Fitting a helical minibinder to a PadR domain

How can a small helical protein hold on to a surface made largely of strands and loops, where charged side chains lie among prolines and aromatic rings? Covering the nonpolar patches can pay off, but any charge or backbone group cut off from water needs a new partner. That is the problem posed by our target, a PadR transcription regulator N-terminal domain-containing protein from Rubrobacteraceae.

Target sequence: MREREAGRTTPRDIFIGEVKTRSIFPLLILHLVSKRPEYGNSLIRKIGELTGGVMSVSPNTVYPLLRRMEEKGYLTAEWEDPDTRSRRFYTITPRGREKYEEMRERFGEHLMRVKEAIEALQKEIYG

Starting binder, 63 residues: SPEERRRYRRFVRFAANLKEANGKDEELAAILERYKDASRRGDAAGALRAKREFMRVLRRKLQ

Modelled complex:
Amino acid sequence: MREREAGRTTPRDIFIGEVKTRSIFPLLILHLVSKRPEYGNSLIRKIGELTGGVMSVSPNTVYPLLRRMEEKGYLTAEWEDPDTRSRRFYTITPRGREKYEEMRERFGEHLMRVKEAIEALQKEIYG
Amino acid sequence: SPEERRRYRRFVRFAANLKEANGKDEELAAILERYKDASRRGDAAGALRAKREFMRVLRRKLQ
């Protein structure tokens, strides 16, 4: 248990599938981008909101993940302004949509079990 | 140039993926055709103007 829970803090642990938290971030990115194009900073904000601040979400975690997902062909991106290169818009690709559906299927049951465990823990400690 | 061709392909793919994910938008499609036309003519300034317009219109539509 020790390595899995501690491993999310290193850059190499950003790769999809190594740690549950890192698996959740790629899923959330694909979910959000599948609905509309998104800026990187908007993704960071929205993931923070969706996780209720429980998970540490920072540019140092999200931007390397976005770069990797672009390299793997799940996302494409363009600068909002080609001259200033201030922000990049990300959109999902067909390969990214396929990956999103795969991740949804694999993690749907898992997410339900985590919800049940959290509820049980709350009841045990505070109920 | 090889770099210019890479930028062209990247933007055209971005626009195509945007259309597939969010549906066809006639205004954006027309701007993309202007970008392609300018690029074919070697009109770098025209292509850049069209790309800027594309991104400005896209931002407006996402508000």
């Amino acid at each position: 248990m020790r390595e899995r829970e501690a491993g999310r803090t290193t850059p190499r642990d950003i790769f999809i599938g190594e740690v549950k938290t890192r698996s959740i971030f790629p899923l959330l990115i694909l979910h959000l981008v599948s609905k509309r194009p998104e800026y990187g900073n908007s993704l960071i904000r929205k993931i923070g909101e969706l996780t209720g601040g429980v998970m540490s979400v920072s540019p140092n975690t999200v931007y390397p993940l976005l770069r990797r997902m672009e390299e793997k062909g799940y996302l494409t991106a363009e600068w909002e302004d080609p001259d200033t290169r201030s922000r990049r818009f990300y959109t999902i690709t067909p390969r990214g949509r396929e990956k999103y559906e795969e991740m949804r299927e694999r993690f749907g049951e898992h997410l339900m079990r985590v919800k049940e465990a959290i509820e049980a823990l709350q009841k045990e400690i505070y109920g | 140039s090889p770099e210019e061709r890479r930028r062209y392909r990247r933007f055209v793919r971005f626009a195509a993926n945007l259309k597939e994910a969010n549906g066809k938008d006639e205004e954006l499609a027309a701007i993309l055709e202007r970008y392609k036309d300018a690029s074919r003519r070697g009109d770098a300034a025209g292509a850049l103007r069209a790309k800027r317009e594309f991104m400005r219109v896209l931002r407006r539509k996402l508000q």

Every structure here, and every gain, loss or tie, is a computational estimate rather than a measurement. Each step mutates the best design so far, called the reference, and is compared with it. Mutations are always in the binder. The first reference is the starting design, which has no reliably modelled position on the target.

Q: What does Leu62 to Gln, near the end of helix 3, do to binding?

A: It leaves predicted binding about unchanged. Glutamine trades a greasy side chain for an amide, but neither version docks convincingly, so there are no contacts to compare. Leu62 stays.

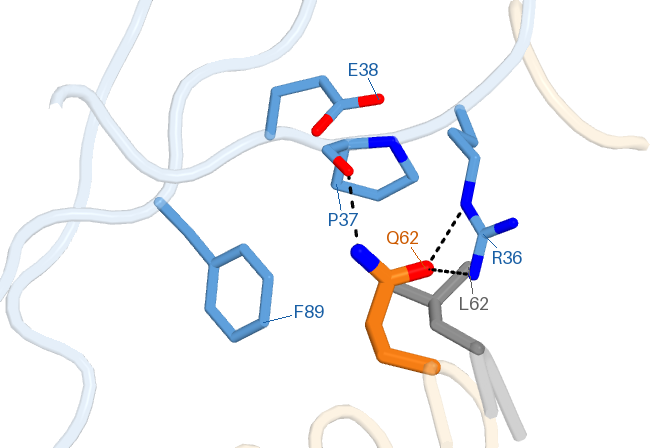
Leu62 to Gln with target Arg36, Pro37 and Phe89; in the close-ups the old side chain is gray, the new one orange and target residues blue. Throughout, dashed lines are the polar contacts of just the one model drawn; the discussion ignores those that don't recur across predictions.

Q: Met55 to Tyr and Leu58 to Tyr, both in helix 3, give a variant that ties with the reference. True or false?

A: False; it is predicted to bind worse. Two bulky, hydroxyl-tipped rings replace nonpolar chains, and the binder still finds no definite placement. Neither mutation can be blamed alone, and both are dropped.

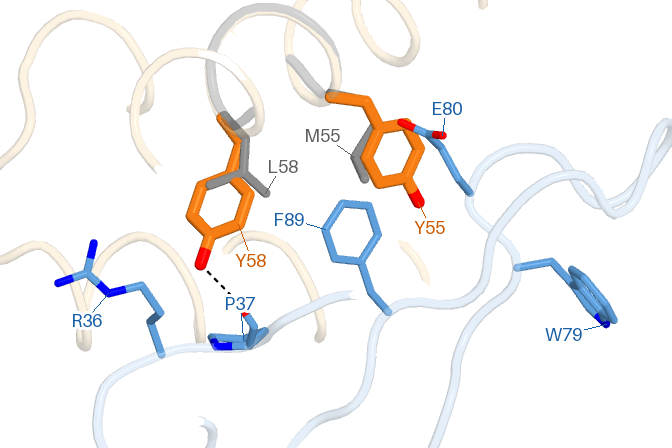
Met55 to Tyr and Leu58 to Tyr with target Pro37, Glu80 and Phe89, the old binder laid onto the new pose.

Q: How does Lys51 to Pro, in helix 3, alter recognition of the target?

A: Predicted recognition is much the same. Proline usually strains a helix, but with docking uncertain before and after, there may be little interface to damage. Lys51 remains.

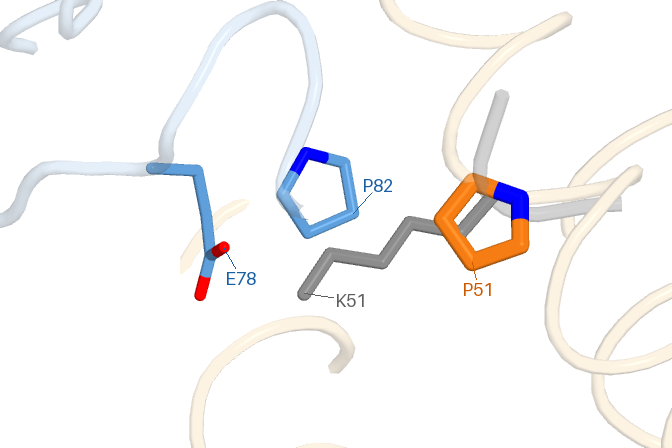
Lys51 to Pro with target Glu78 and Pro82.

Q: What's the likely effect of Met55 to Phe, in helix 3?

A: Likely a gain in binding. The binder now settles into a definite pose, with Phe55 against the target's Phe89, Glu78 and Glu80. A rigid ring plausibly suits both the aromatic neighbour and the carbon stems of the glutamates. The earlier tyrosine was also aromatic, but brought a hydroxyl and a second mutation with it. The Phe55 design becomes the reference.

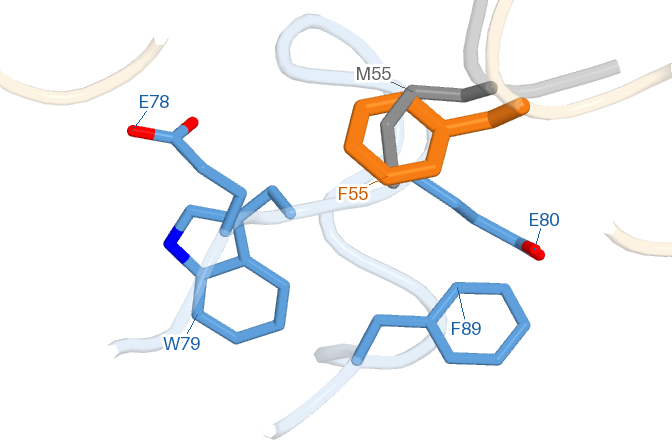
Met55 to Phe with target Glu78, Glu80 and Phe89.

Q: What do Asn22 to Ser in helix 1 and Leu58 to Arg in helix 3 do to binding?

A: They impair predicted binding severely. In the reference, Asn22 hydrogen-bonds to the backbone of target Lys35, and Leu58 rests on target Pro37 and Phe89. The variant has no dependable pose. Serine may be too short for the bond, and arginine may be unwelcome on a nonpolar patch, but this step cannot separate the two. Neither is kept.

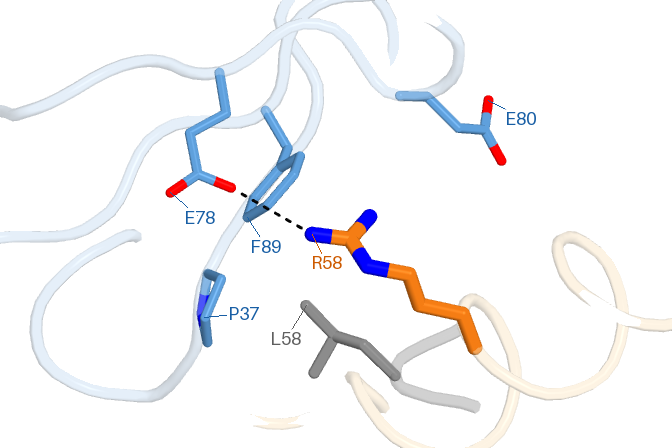
Leu58 to Arg with target Pro37, Glu80 and Phe89.

Q: The variant with Phe14 to Gln, in helix 1, is a match for the reference. True or false?

A: False; its computed binding is worse. Phe14 lies across the target's strands, touching Thr76, Ala77, Glu78, Phe89, Tyr90 and Thr91. With glutamine the binder sits differently, and Gln14 hydrogen-bonds to target Glu78 and the Trp79 backbone while still touching Phe89. Those bonds apparently fail to repay the loss of a broad, flat ring. Phe14 stays.

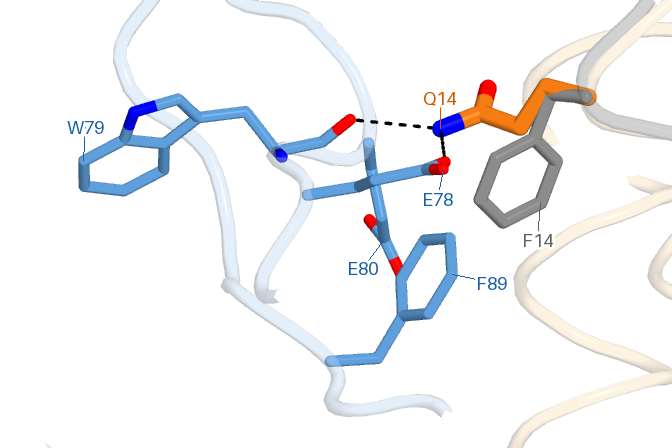
Phe14 to Gln with target Glu78, Trp79 and Phe89, the old binder laid onto the new pose.

Q: How do Asn17 to Thr in helix 1 and Leu58 to Thr in helix 3 alter recognition?

A: Predicted recognition worsens sharply. Asn17 sits against target Thr93, and Leu58 against Pro37 and Phe89, whereas the variant cannot be placed with confidence. Threonine branches close to the backbone, which helices tend to dislike, and covers less surface than leucine. Either mutation could be responsible, and both are discarded.

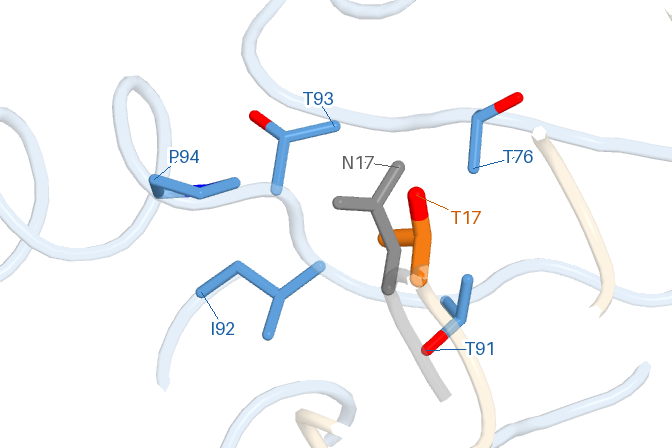
Asn17 to Thr with target Thr91, Thr93 and Pro94.

Q: What's the likely effect of Ala21 to Ile, in helix 1?

A: Likely a loss in binding. Ala21 only grazes the target's Ser34, Thr91, Ile92 and Arg97, which might look like a gap worth filling. With isoleucine, however, the docking becomes uncertain, suggesting too little room for a branched side chain. Alanine is retained.

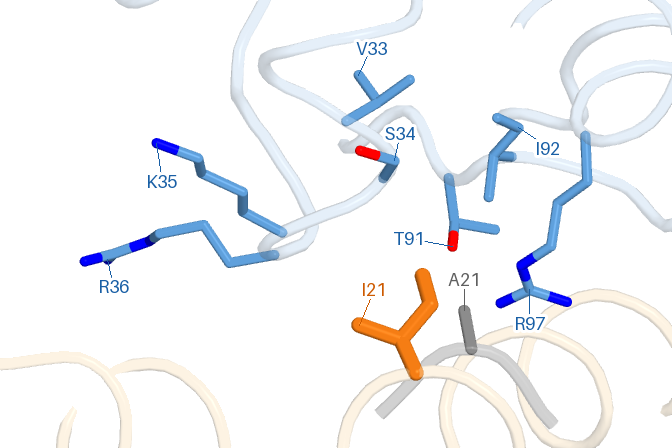
Ala21 to Ile with target Ser34, Thr91, Ile92 and Arg97.

Q: What do Phe11 to Tyr and Leu18 to Lys, both in helix 1, do to binding?

A: They weaken predicted binding greatly. Phe11 leans on target Glu78 and Leu18 on target Pro37, and the variant loses that well-defined arrangement. Both mutations make a nonpolar side chain more polar, which may be costly where water is shut out, though their shares are unknown. The reference stands.

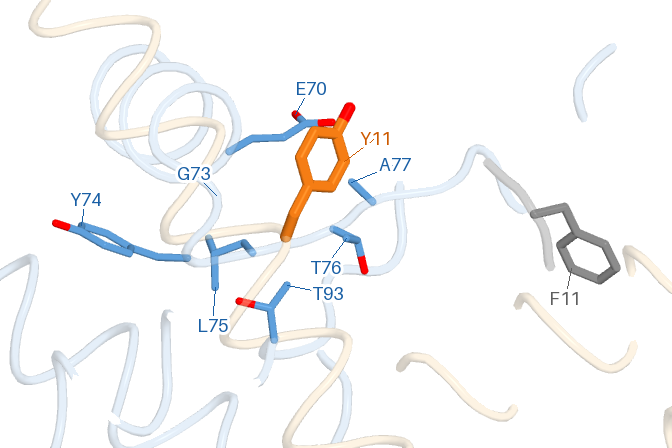
Phe11 to Tyr with target Leu75, Thr76 and Ala77, the variant laid onto the earlier design's pose.

Q: Asn22 to Arg in helix 1 and Leu62 to Val in helix 3 leave the design level with the reference. True or false?

A: False; the variant is expected to bind worse. In the reference, Asn22 bonds to the target's Lys35 backbone, while Leu62 nestles against Arg36, Pro37 and Phe89 and bonds to Arg36 through its own backbone. No clear pose survives. Arginine may be repelled by this basic stretch, or valine may lack the reach. Both are set aside.

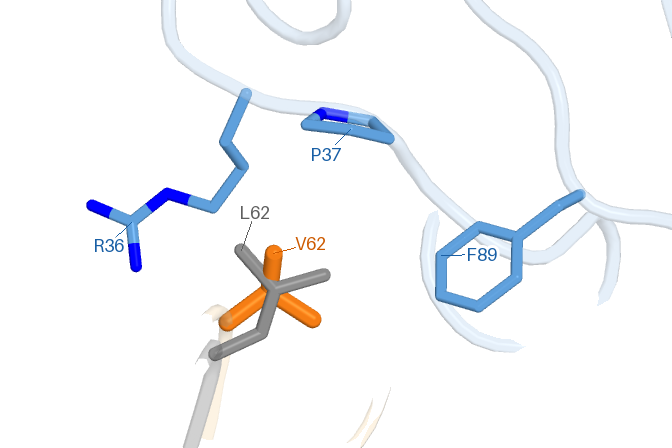
Leu62 to Val with target Arg36, Pro37 and Phe89.

Q: How does Asn22 to Gly, in helix 1, alter recognition?

A: Recognition worsens in the prediction. Glycine makes no lasting target contact, so the bond to the Lys35 backbone disappears. Binder Arg59 picks up contact with target Glu80, evidently without making up the difference. This lone mutation suggests that the asparagine matters in its own right, and it stays.

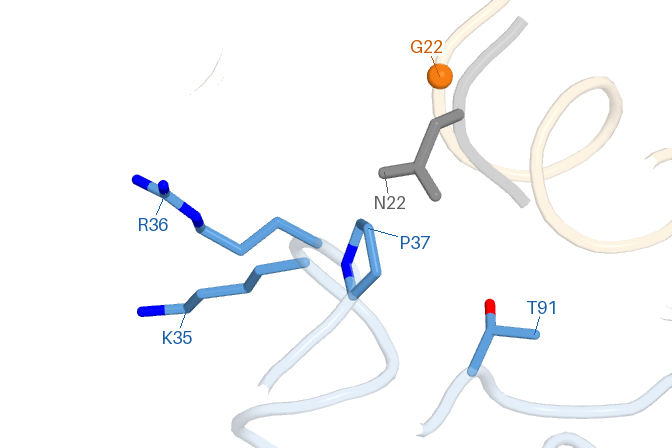
Asn22 to Gly with target Lys35, Arg36 and Pro37.

Q: What's the likely effect of Lys51 to His, in helix 3?

A: Likely a large gain in binding. Lys51 lies against target Glu78 and forms a salt bridge with it. His51 gives up the bridge but keeps the contact, reaches target Pro82 and hydrogen-bonds to the backbone of Trp79. Elsewhere, binder Arg52 gains contact with target Asp81, while Phe11 eases away from Glu78. A compact ring that both packs and bonds seems worth more here than a flexible charge. This design becomes the reference.

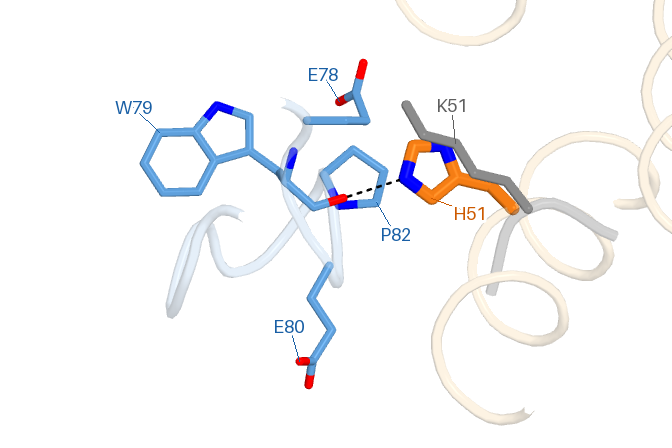
Lys51 to His with target Glu78, Trp79 and Pro82.

Q: What does Phe11 to Trp, in helix 1, do to binding?

A: It impairs predicted binding badly. Phe11 now only brushes target Glu78, and tryptophan presses against it more fully. The contacts do not explain the loss, but they do show that touching more of the target is no guarantee of a gain. Phe11 is kept.

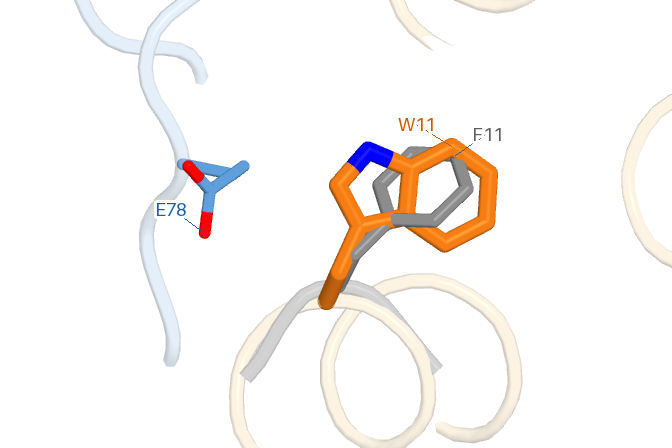
Phe11 to Trp with target Glu78.

Q: The variant with Leu58 to Ile, in helix 3, performs about as well as the reference. True or false?

A: False; its modelled binding is worse. Leucine touches both Pro37 and Phe89 on the target, while isoleucine keeps only Phe89. The two are isomers, so shape is the probable cause. Leu58 stays, and the result fits the earlier losses in pairs that placed arginine or threonine here.

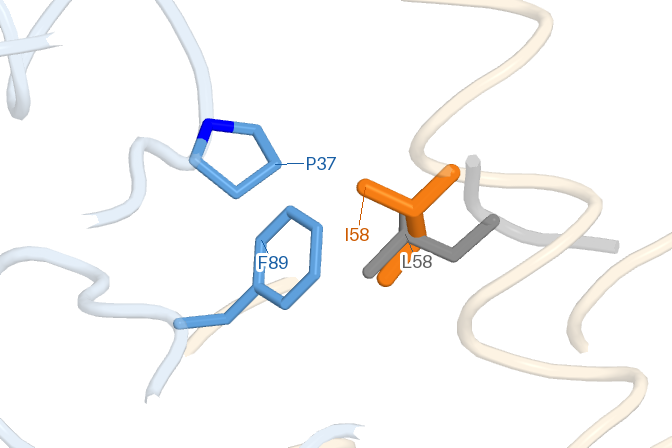
Leu58 to Ile with target Pro37 and Phe89.

Q: How does Ala15 to Val, in helix 1, alter recognition?

A: Predicted recognition is essentially unchanged. Neither side chain makes consistent contact with the target, so the extra bulk presumably has little to help or hinder. The reference keeps Ala15.

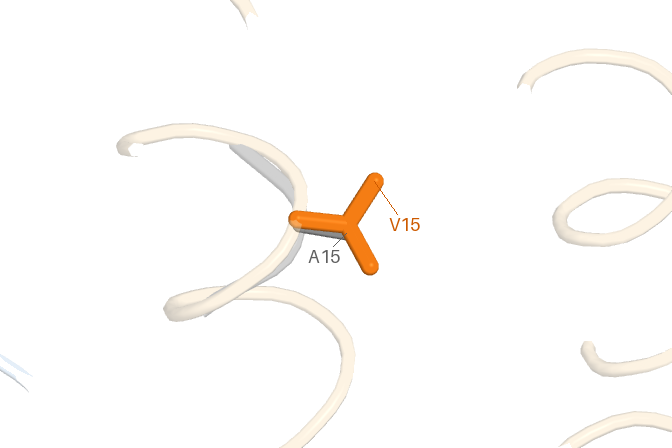
Ala15 to Val, with no target residue close enough to be drawn.

Q: What's the likely effect of Phe11 to Leu and Phe14 to Leu, both in helix 1?

A: Likely a large loss in binding. Position 11 still just skims target Glu78. Leu14 touches target Pro37, Phe89 and Thr91, giving up the ring's contacts with Thr76, Ala77, Glu78 and Tyr90. Binder Arg7 and Arg13 find new contacts, but Asn17, Leu18 and Asn22 lose their holds on target Thr93, Pro37 and Lys35. The rings may help seat the whole helix, although their roles are not separated here. Both phenylalanines remain.

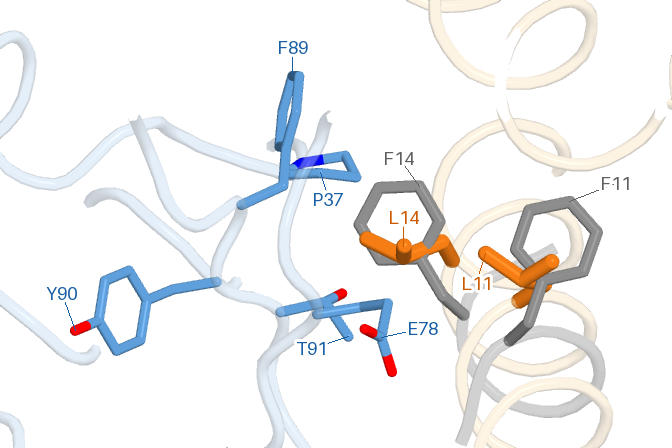
Phe14 to Leu and Phe11 to Leu with target Glu78, Phe89 and Thr91, the old binder laid onto the new pose.

Q: What do Arg7 to Gln and Glu20 to Lys, both in helix 1, do to binding?

A: They enhance predicted binding. Arg7 has no stable target contact, while Gln7 lightly touches target Glu78 and Pro82. Glu20 hardly reaches target Pro94, whereas Lys20 lies against it, perhaps using its long carbon chain. Neither can take the credit alone, and both enter the new reference.

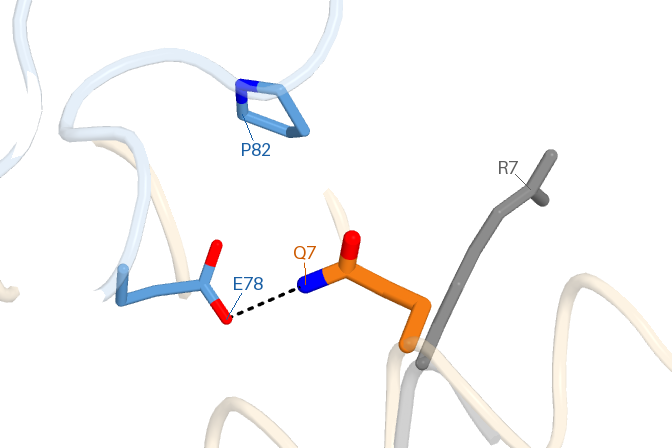
Arg7 to Gln with target Glu78 and Pro82.

That design is the best overall, carrying Arg7 to Gln, Glu20 to Lys, Lys51 to His and Met55 to Phe. It is predicted to bind far better than the start, with a confidently modelled interface.

Final binder: SPEERRQYRRFVRFAANLKKANGKDEELAAILERYKDASRRGDAAGALRAHREFFRVLRRKLQ

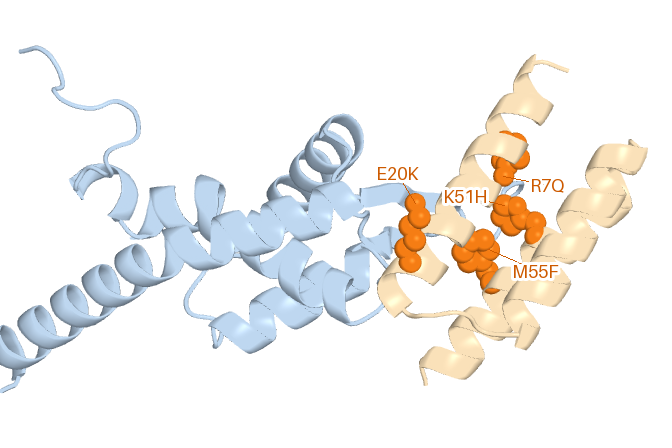
The whole final complex, target pale blue and binder pale orange, with side chains that differ from the start as orange spheres.

So what does this target want? The predictions favor nonpolar cover for its Phe89 and Pro37 and the neighbouring strands. The binder supplies it with flat rings at Phe14 and Phe55 and leucines at 18, 58 and 62. They also favor side chains that bond to the target's backbone: His51 to Trp79, and Asn22 to Lys35.

Around that core, binder Asn17 and Lys20 rest on target Thr93 and Pro94. In the final model, binder Arg10 forms a salt bridge with target Glu78, Arg52 with Asp81 and Asp83, and Arg59 with Glu80. These arginines were never mutated, and Arg10 and Arg59 also lie near the like charges of target Arg85 and Arg87, so their net value is untested.

The predictions argue against giving up the ring at position 14, enlarging Ala21 or Phe11, removing the side chain at 22, or reshaping Leu58 even into its isomer. They favor a close fit over added bulk, with polar groups placed where the target offers them a partner.